# Side-chain substitutions in a minibinder against a DUF86 protein

A proline set within a helix marked the binding site on the target, a DUF86 domain-containing protein from Actinomycetes. Its ring adjoined a nonpolar surface bordered by charged residues and a loop. All structures and binding effects described here were computed rather than measured.

Target sequence: MNVNRDVVHERLRLMRDLLTDLDEIGQVTVERLGADRIIRHAIERIVTQLVDLSVSINSHIVAATRGEVPRTYRESFGALAAVGAISTDLAQELAPSAGLRNVLTHEYVTIDLSIVARAVPLAHTGFRQYVVEVARYLLAG

Starting binder: NPRKEWIKIAIEAKIQLASQHNEKSKKIFKKLLKAFQELLKKGGDLSKLEELLEDTEDLVEEFLESQ

Predicted starting complex, target first:
């Protein structure tokens, strides 16, 4: 396995920082997102970055172990599970988050705040588990 | 079921993106929204939600590329 552990650990550290930011922000409701534009921007960026960092890790580990780069964000989660770094169930859970990330990064798009509010607890729980499983994989290998 | 919830979120976000672009996309994505709402009324079967997500992503990608 030719994984660059320093690169992966640094990206996991960034994800942990983002997850800590979600903890400090607290519960995210439609009312709060509507009333606080700064919190709304922070939340949208945190969710986007959690997906982007995980896809970056997925691609690095898969390329280093299989010699192939996943073609899409969505495929990258399944590919990571295939090399054994995360469970199949977790990969299937997180892969659709790429769809929200794609929309959040589209310029001039107004997104329904209920969509953002619903995504936050899913991102918090799911990406926390992702960090645990990838970190465990690196220790084993 | 967090997988099911993520799929619903992805479908809703994609429909909203496409609906904001022009009159052609509004008509197409009204049909997708209706299909999504009817599927949810029937309990939101996971495999059918995944199929709808794929159809939605394909149509959104085709529409945005034709711009």
């Amino acid at each position: 396995m030719n994984v660059n552990r320093d690169v992966v650990h640094e990206r996991l550290r960034l994800m942990r920082d983002l997850l800590t930011d979600l903890d400090e922000i607290g519960q995210v409701t439609v009312e709060r997102l509507g009333a606080d534009r700064i919190i709304r921007h922070a939340i949208e960026r945190i969710v986007t970055q959690l997906v982007d960092l995980s896809v970056s890790i997925n691609s690095h580990i898969v390329a280093a172990t299989r010699g192939e780069v996943p073609r899409t964000y969505r495929e990258s989660f399944g590919a990571l599970a295939a090399v054994g770094a995360i469970s199949t169930d977790l990969a299937q859970e997180l892969a659709p988050s790429a769809g929200l990330r794609n929309v959040l990064t589209h310029e001039y798009v107004t997104i329904d705040l209920s969509i953002v509010a619903r995504a936050v607890p899913l991102a918090h729980t799911g990406f926390r588990q992702y960090v645990v499983e990838v970190a465990r994989y690196l220790l084993a290998g | 079921n967090p997988r099911k919830e993520w799929i619903k979120i992805a479908i809703e976000a994609k429909i909203q993106l496409a609906s904001q672009h022009n009159e052609k996309s509004k008509k197409i994505f009204k049909k997708l929204l209706k299909a999504f709402q009817e599927l949810l009324k029937k309990g939101g079967d996971l495999s059918k939600l995944e199929e709808l997500l794929e159809d939605t992503e394909d149509l959104v990608e085709e529409f945005l590329e034709s711009q």

The 67-residue binder met the target mainly through its first helix, supported by its third. Below, residues numbered above 67 are the target's and the rest are the binder's. Each candidate was made from, and compared with, the baseline, the best design up to that point.

## Leucine in place of Lys14, glycine in place of Ser25, aspartate in place of Glu54 and Glu57

These substitutions tightened the predicted hold on the target and were carried forward. Leu14 gave up lysine's contact with Gly99 and hydrogen bond to Asn102 but remained against Val103, a suitably nonpolar partner. On the third helix, Asp54 formed a salt bridge with Arg74, which Glu54 had only grazed, while Asp57 preserved the existing bridge. Position 25 made no lasting contact. The paired carboxylates may have helped, although no substitution was tested alone.

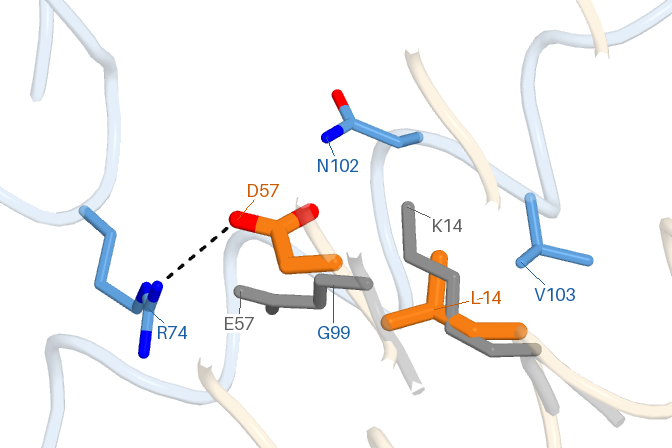
Leucine in place of Lys14 and aspartate in place of Glu57 (old side chains gray, new orange), with target Arg74, Asn102 and Val103 (blue). Dashes in these pictures mark polar contacts in a single prediction; some don't hold up in repeat predictions, and the text doesn't count them.

## Isoleucine in place of Glu5, glutamate in place of Ile7, aspartate in place of Ala10, lysine in place of Glu12

This set was predicted to be highly detrimental to binding, and no reliable complex emerged. Ile7 and Ala10 had rested on Pro96, and Glu12 had paired with Arg118. Placing acids against the proline and a positive charge near the arginine plausibly disrupted both regions.

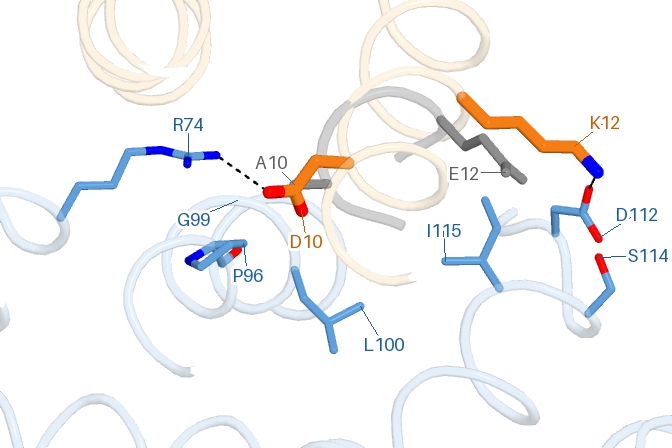
Lysine in place of Glu12 and aspartate in place of Ala10, with target Pro96, Leu100 and Ile115.

## Lysine in place of Arg3, phenylalanine in place of Ile7, tyrosine in place of Leu17, threonine in place of Asp57

With these applied, modelled binding was greatly reduced. Both aromatic rings kept their predecessors' partners, and new salt bridges joined Lys3 to Asp89 and Glu5 to Arg118. Thr57, however, offered Arg74 only a hydrogen bond. The lost charge or added bulk may have outweighed the gains.

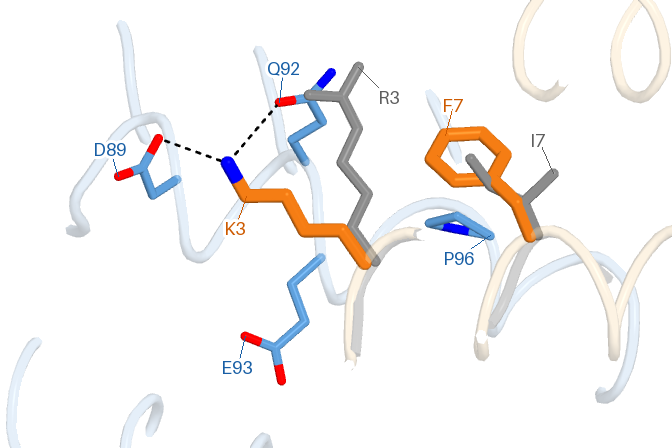
Lysine in place of Arg3 and phenylalanine in place of Ile7, with target Asp89, Gln92 and Pro96.

## Leucine in place of Ile7, glutamine in place of His21

Binding was expected to increase with this pair, which entered the baseline. Leu7 still lay against Pro96, Gln21 brushed His106 where histidine had made no stable contact, and Gln20 settled against Thr110. Leucine may have suited the helix better than β-branched isoleucine, but these small contact changes did not establish a cause.

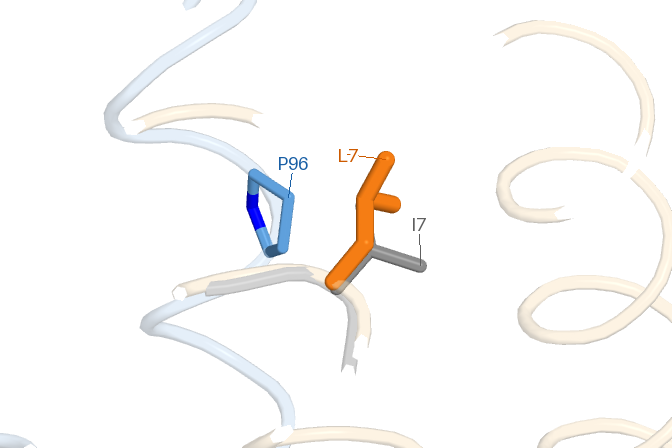
Leucine in place of Ile7, with target Pro96.

## Serine in place of Arg3, asparagine in place of Trp6, tyrosine in place of Gln20, tryptophan in place of Asp57

Put simply, this candidate was predicted to stick far less tightly, and its placement was uncertain. Trp6 had spanned a pocket including Pro96, Leu100, Ala119 and Leu122, which a small, polar asparagine could hardly fill. The side chains bonding to Gln92, Thr110 and Arg74 were also replaced, so the loss may have been shared.

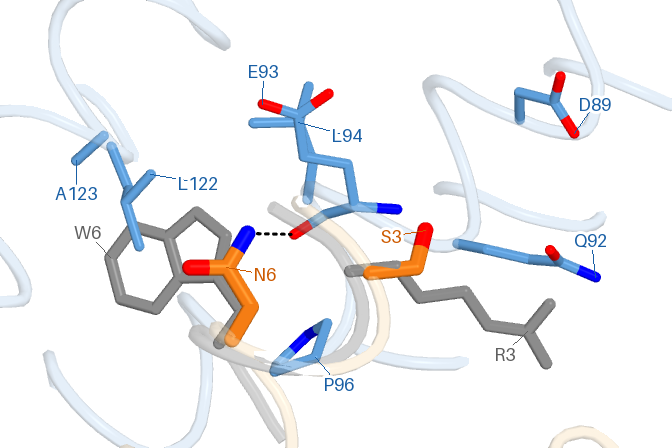
Asparagine in place of Trp6 and serine in place of Arg3, with target Gln92, Pro96 and Leu122.

## Isoleucine in place of Leu7, aspartate in place of Glu12

The computed hold became much looser. Ile7 still met Pro96, and Asp12 retained both Ile115 and the bridge to Arg118, although Leu53 lost contact with Pro96. The contacts did not explain so large an effect from such conservative substitutions.

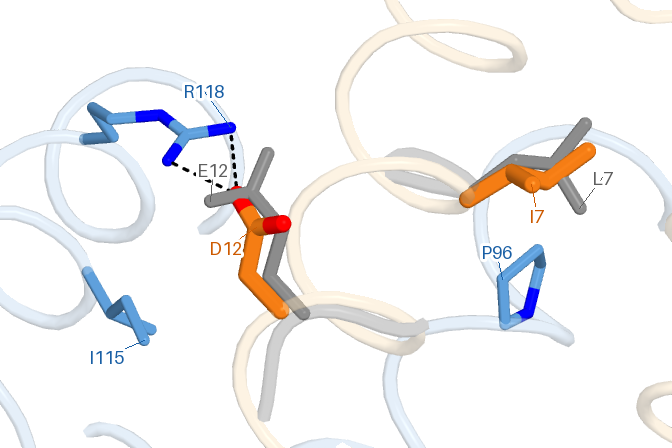
Aspartate in place of Glu12 and isoleucine in place of Leu7, with target Pro96, Ile115 and Arg118.

## Alanine in place of Pro2 and Asn22, glutamate in place of Arg3, asparagine in place of Ser66

The prediction for binding was strongly unfavorable. Ala2 stayed against Glu93, and positions 22 and 66 lay outside the interface. Glu3 lost arginine's hydrogen bond to Gln92 and set a negative charge beside Glu93, suggesting repulsion.

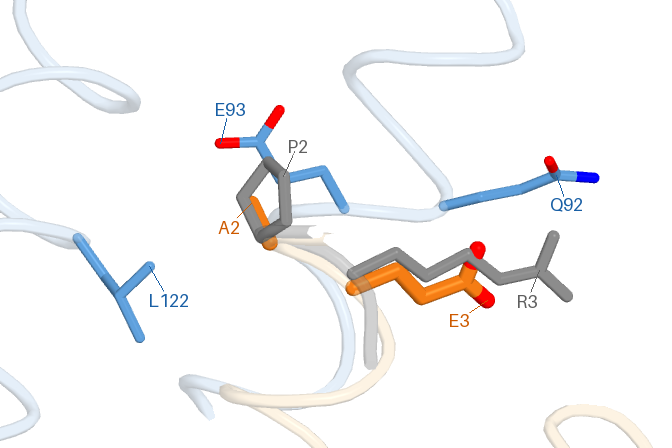
Glutamate in place of Arg3 and alanine in place of Pro2, with target Gln92 and Glu93.

## Leucine in place of Ala10, valine in place of Leu64

With both applied, predicted binding fell sharply. Val64 maintained contact with His106, and Leu10 reached beyond Pro96 to Gly99, but Leu17 left Val103 and Leu53 left Arg74. The larger residue at position 10 may have wedged the helices apart.

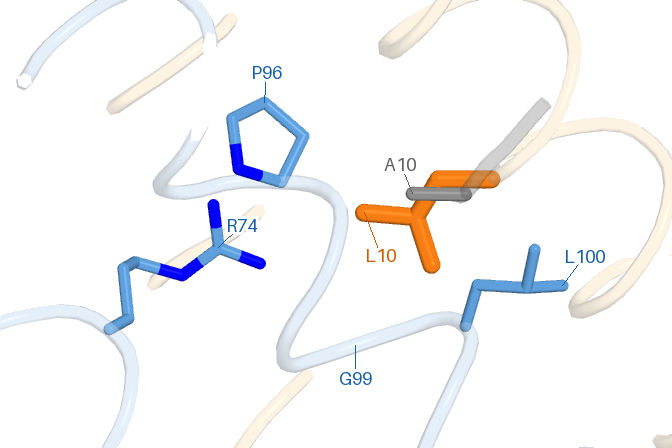
Leucine in place of Ala10, with target Arg74, Pro96 and Gly99.

## Leucine in place of Ala10, isoleucine in place of Leu53

Binding was expected to decrease markedly. Ile53 lost leucine's contacts with Arg74 and Pro96, while Leu10 again reached Gly99 and Leu17 again left Val103. The recurrence implicated crowding at position 10, without isolating it.

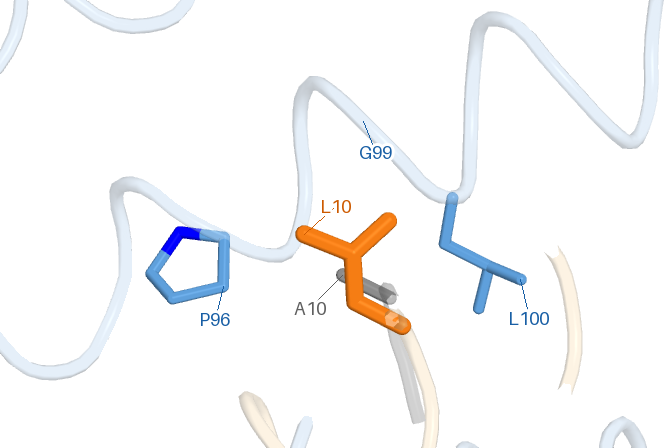
Leucine in place of Ala10, with target Pro96, Gly99 and Leu100.

## Arginine in place of Trp6, glutamine in place of Ile9

The modelled binder stuck far less tightly and had no dependable orientation. Trp6 and Ile9 had together covered Leu100 and Ala119, a nonpolar surface that probably could not repay the cost of stripping water from charged or polar replacements.

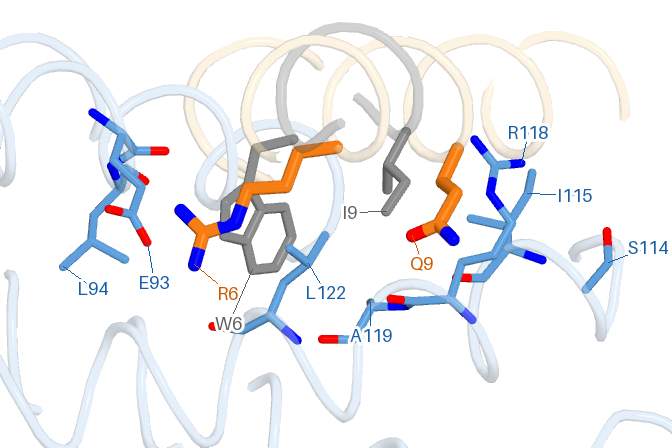
Arginine in place of Trp6 and glutamine in place of Ile9, overlaid on the baseline pose, with target Glu93, Ala119 and Leu122.

## Leucine in place of Pro2, histidine in place of Arg3

The predicted effect was a looser hold. Leu2 kept Glu93 and added Leu122, while His3 hydrogen-bonded to the Gln92 backbone. Mostly neutral histidine may have complemented Glu93 less well than arginine, or proline may have started the helix better.

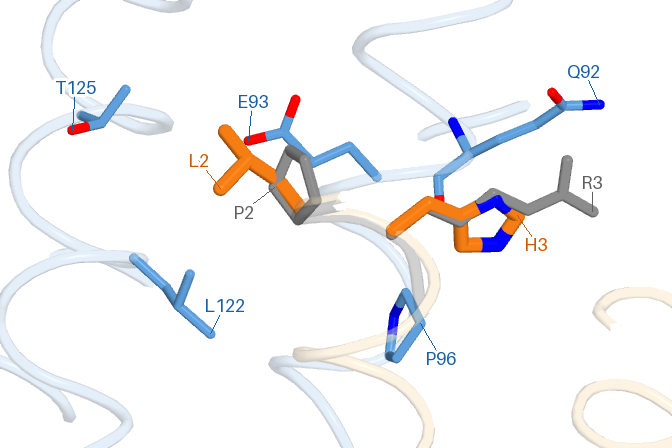
Histidine in place of Arg3 and leucine in place of Pro2, with target Gln92, Glu93 and Leu122.

## Asparagine in place of Glu5, arginine in place of Leu7, tryptophan in place of Ala10, lysine in place of Asp54

This combination was computed to harm binding severely and yielded no trustworthy arrangement. Charge and bulk replaced the nonpolar contacts on Pro96, and Lys54 would presumably have repelled Arg74, the former partner of Asp54.

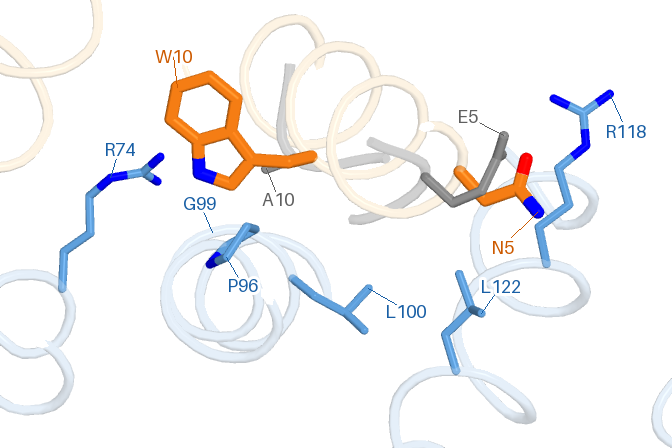
Tryptophan in place of Ala10 and asparagine in place of Glu5, with target Pro96, Gly99 and Leu122.

## Phenylalanine in place of Arg3 and Ala13

With both rings introduced, predicted binding was much reduced, and the binder could not be placed reliably. Ala13 had fitted against Leu100 and Val103, probably leaving little room for a ring, and phenylalanine could not reproduce arginine's hydrogen bonding.

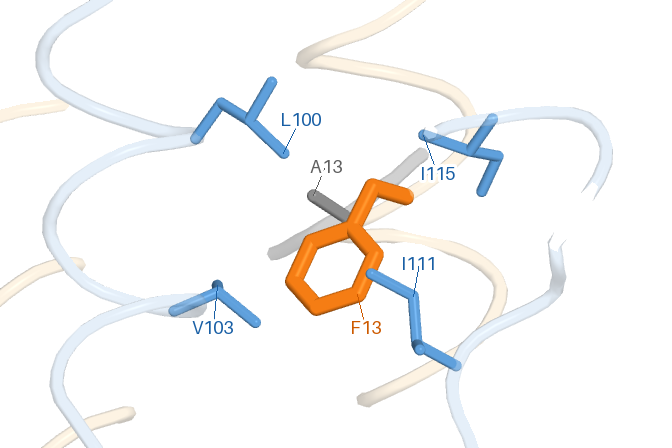
Phenylalanine in place of Ala13, with target Leu100, Val103 and Ile115.

## Leucine in place of Pro2, alanine in place of Glu12, glycine in place of Leu17, glutamate in place of Gln20

Expected binding dropped far below the baseline. Ala12 lost the Arg118 bridge, Gly17 surrendered most of leucine's contact with Val103, His106 and Val109, and Glu20 lost the hydrogen bond to the Thr110 backbone. New contacts, including Leu2 with Leu122, apparently could not compensate.

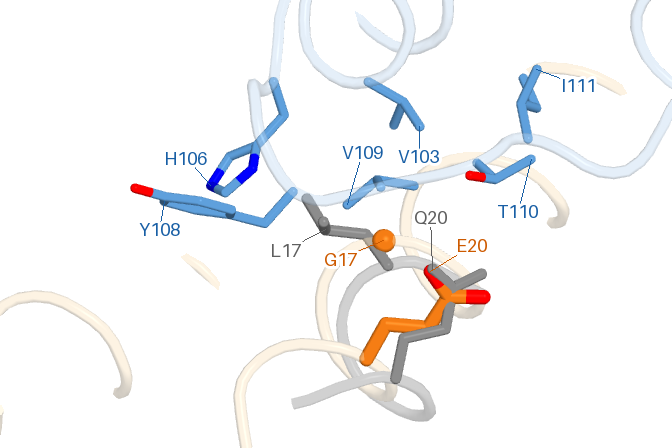
Glutamate in place of Gln20 and glycine in place of Leu17, with target Val103, Val109 and Thr110.

## Glutamine in place of Leu14, alanine in place of Glu51, valine in place of Thr56, glutamate in place of Phe63

This candidate was predicted to stick less tightly. Gln14 exchanged nonpolar contact with Val103 for a hydrogen bond to Asn102, perhaps a poor trade. The other positions did not engage the target but might have affected the binder's fold.

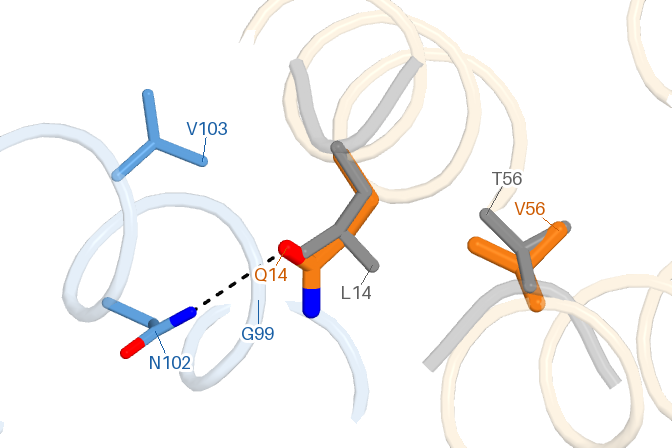
Glutamine in place of Leu14 and valine in place of Thr56, with target Asn102 and Val103.

## Asparagine in place of Leu17, arginine in place of Gln21

The modelled hold loosened. Asn17 still touched Val103 and Val109 and hydrogen-bonded to His106, while Arg21 merely skimmed the loop. An amide probably matched the two valines less well than leucine had.

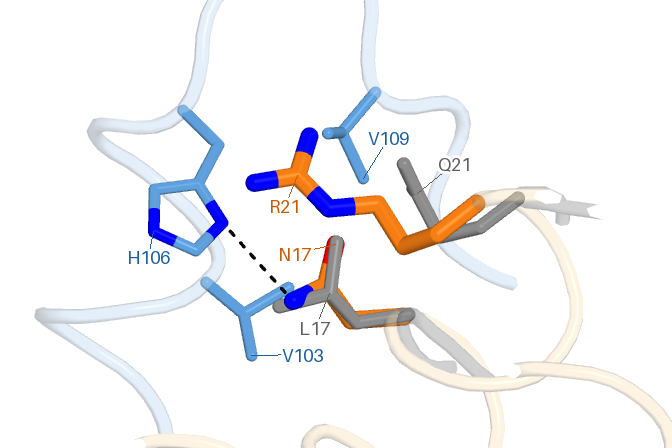
Asparagine in place of Leu17 and arginine in place of Gln21, with target Val103, His106 and Val109.

## The resulting design and the target's preferences

The best design was the fourth candidate, carrying Leu7, Leu14, Gln21, Gly25, Asp54 and Asp57. It was predicted to bind far better than the starting binder, through a confidently modelled interface.

Final binder: NPRKEWLKIAIEALIQLASQQNEKGKKIFKKLLKAFQELLKKGGDLSKLEELLDDTDDLVEEFLESQ

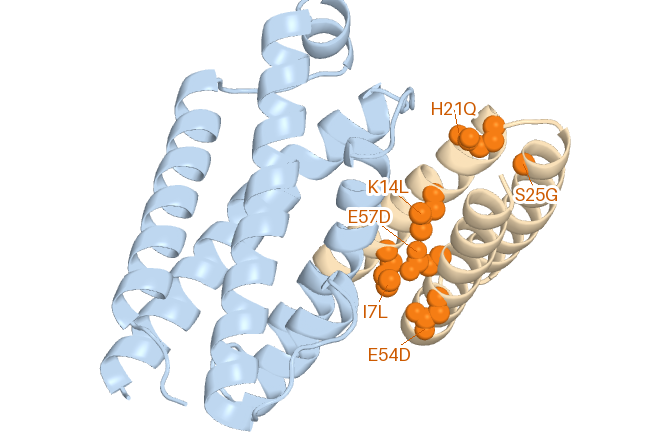
The final complex, with the target pale blue, the binder pale orange and the substituted side chains as orange spheres.

Although substitutions were always grouped, the predictions favored a nonpolar face on the binder's first helix: tryptophan at 6 and isoleucine at 9 over Leu100 and Ala119, leucine at 7 against Pro96, leucines at 14 and 17 against Val103, and small alanines at 10 and 13. Around it, they favored Arg3 beside Gln92 and Glu93, Glu12 opposite Arg118, and Gln16 and Gln20 bonded to the target loop's backbone. On the third helix, they favored Leu53 against Pro96 and aspartates at 54 and 57 facing Arg74. They disfavored bulk at 10 or 13, polar residues on the nonpolar face and like charges facing across the rim, and added contacts alone were no guarantee of tighter predicted binding.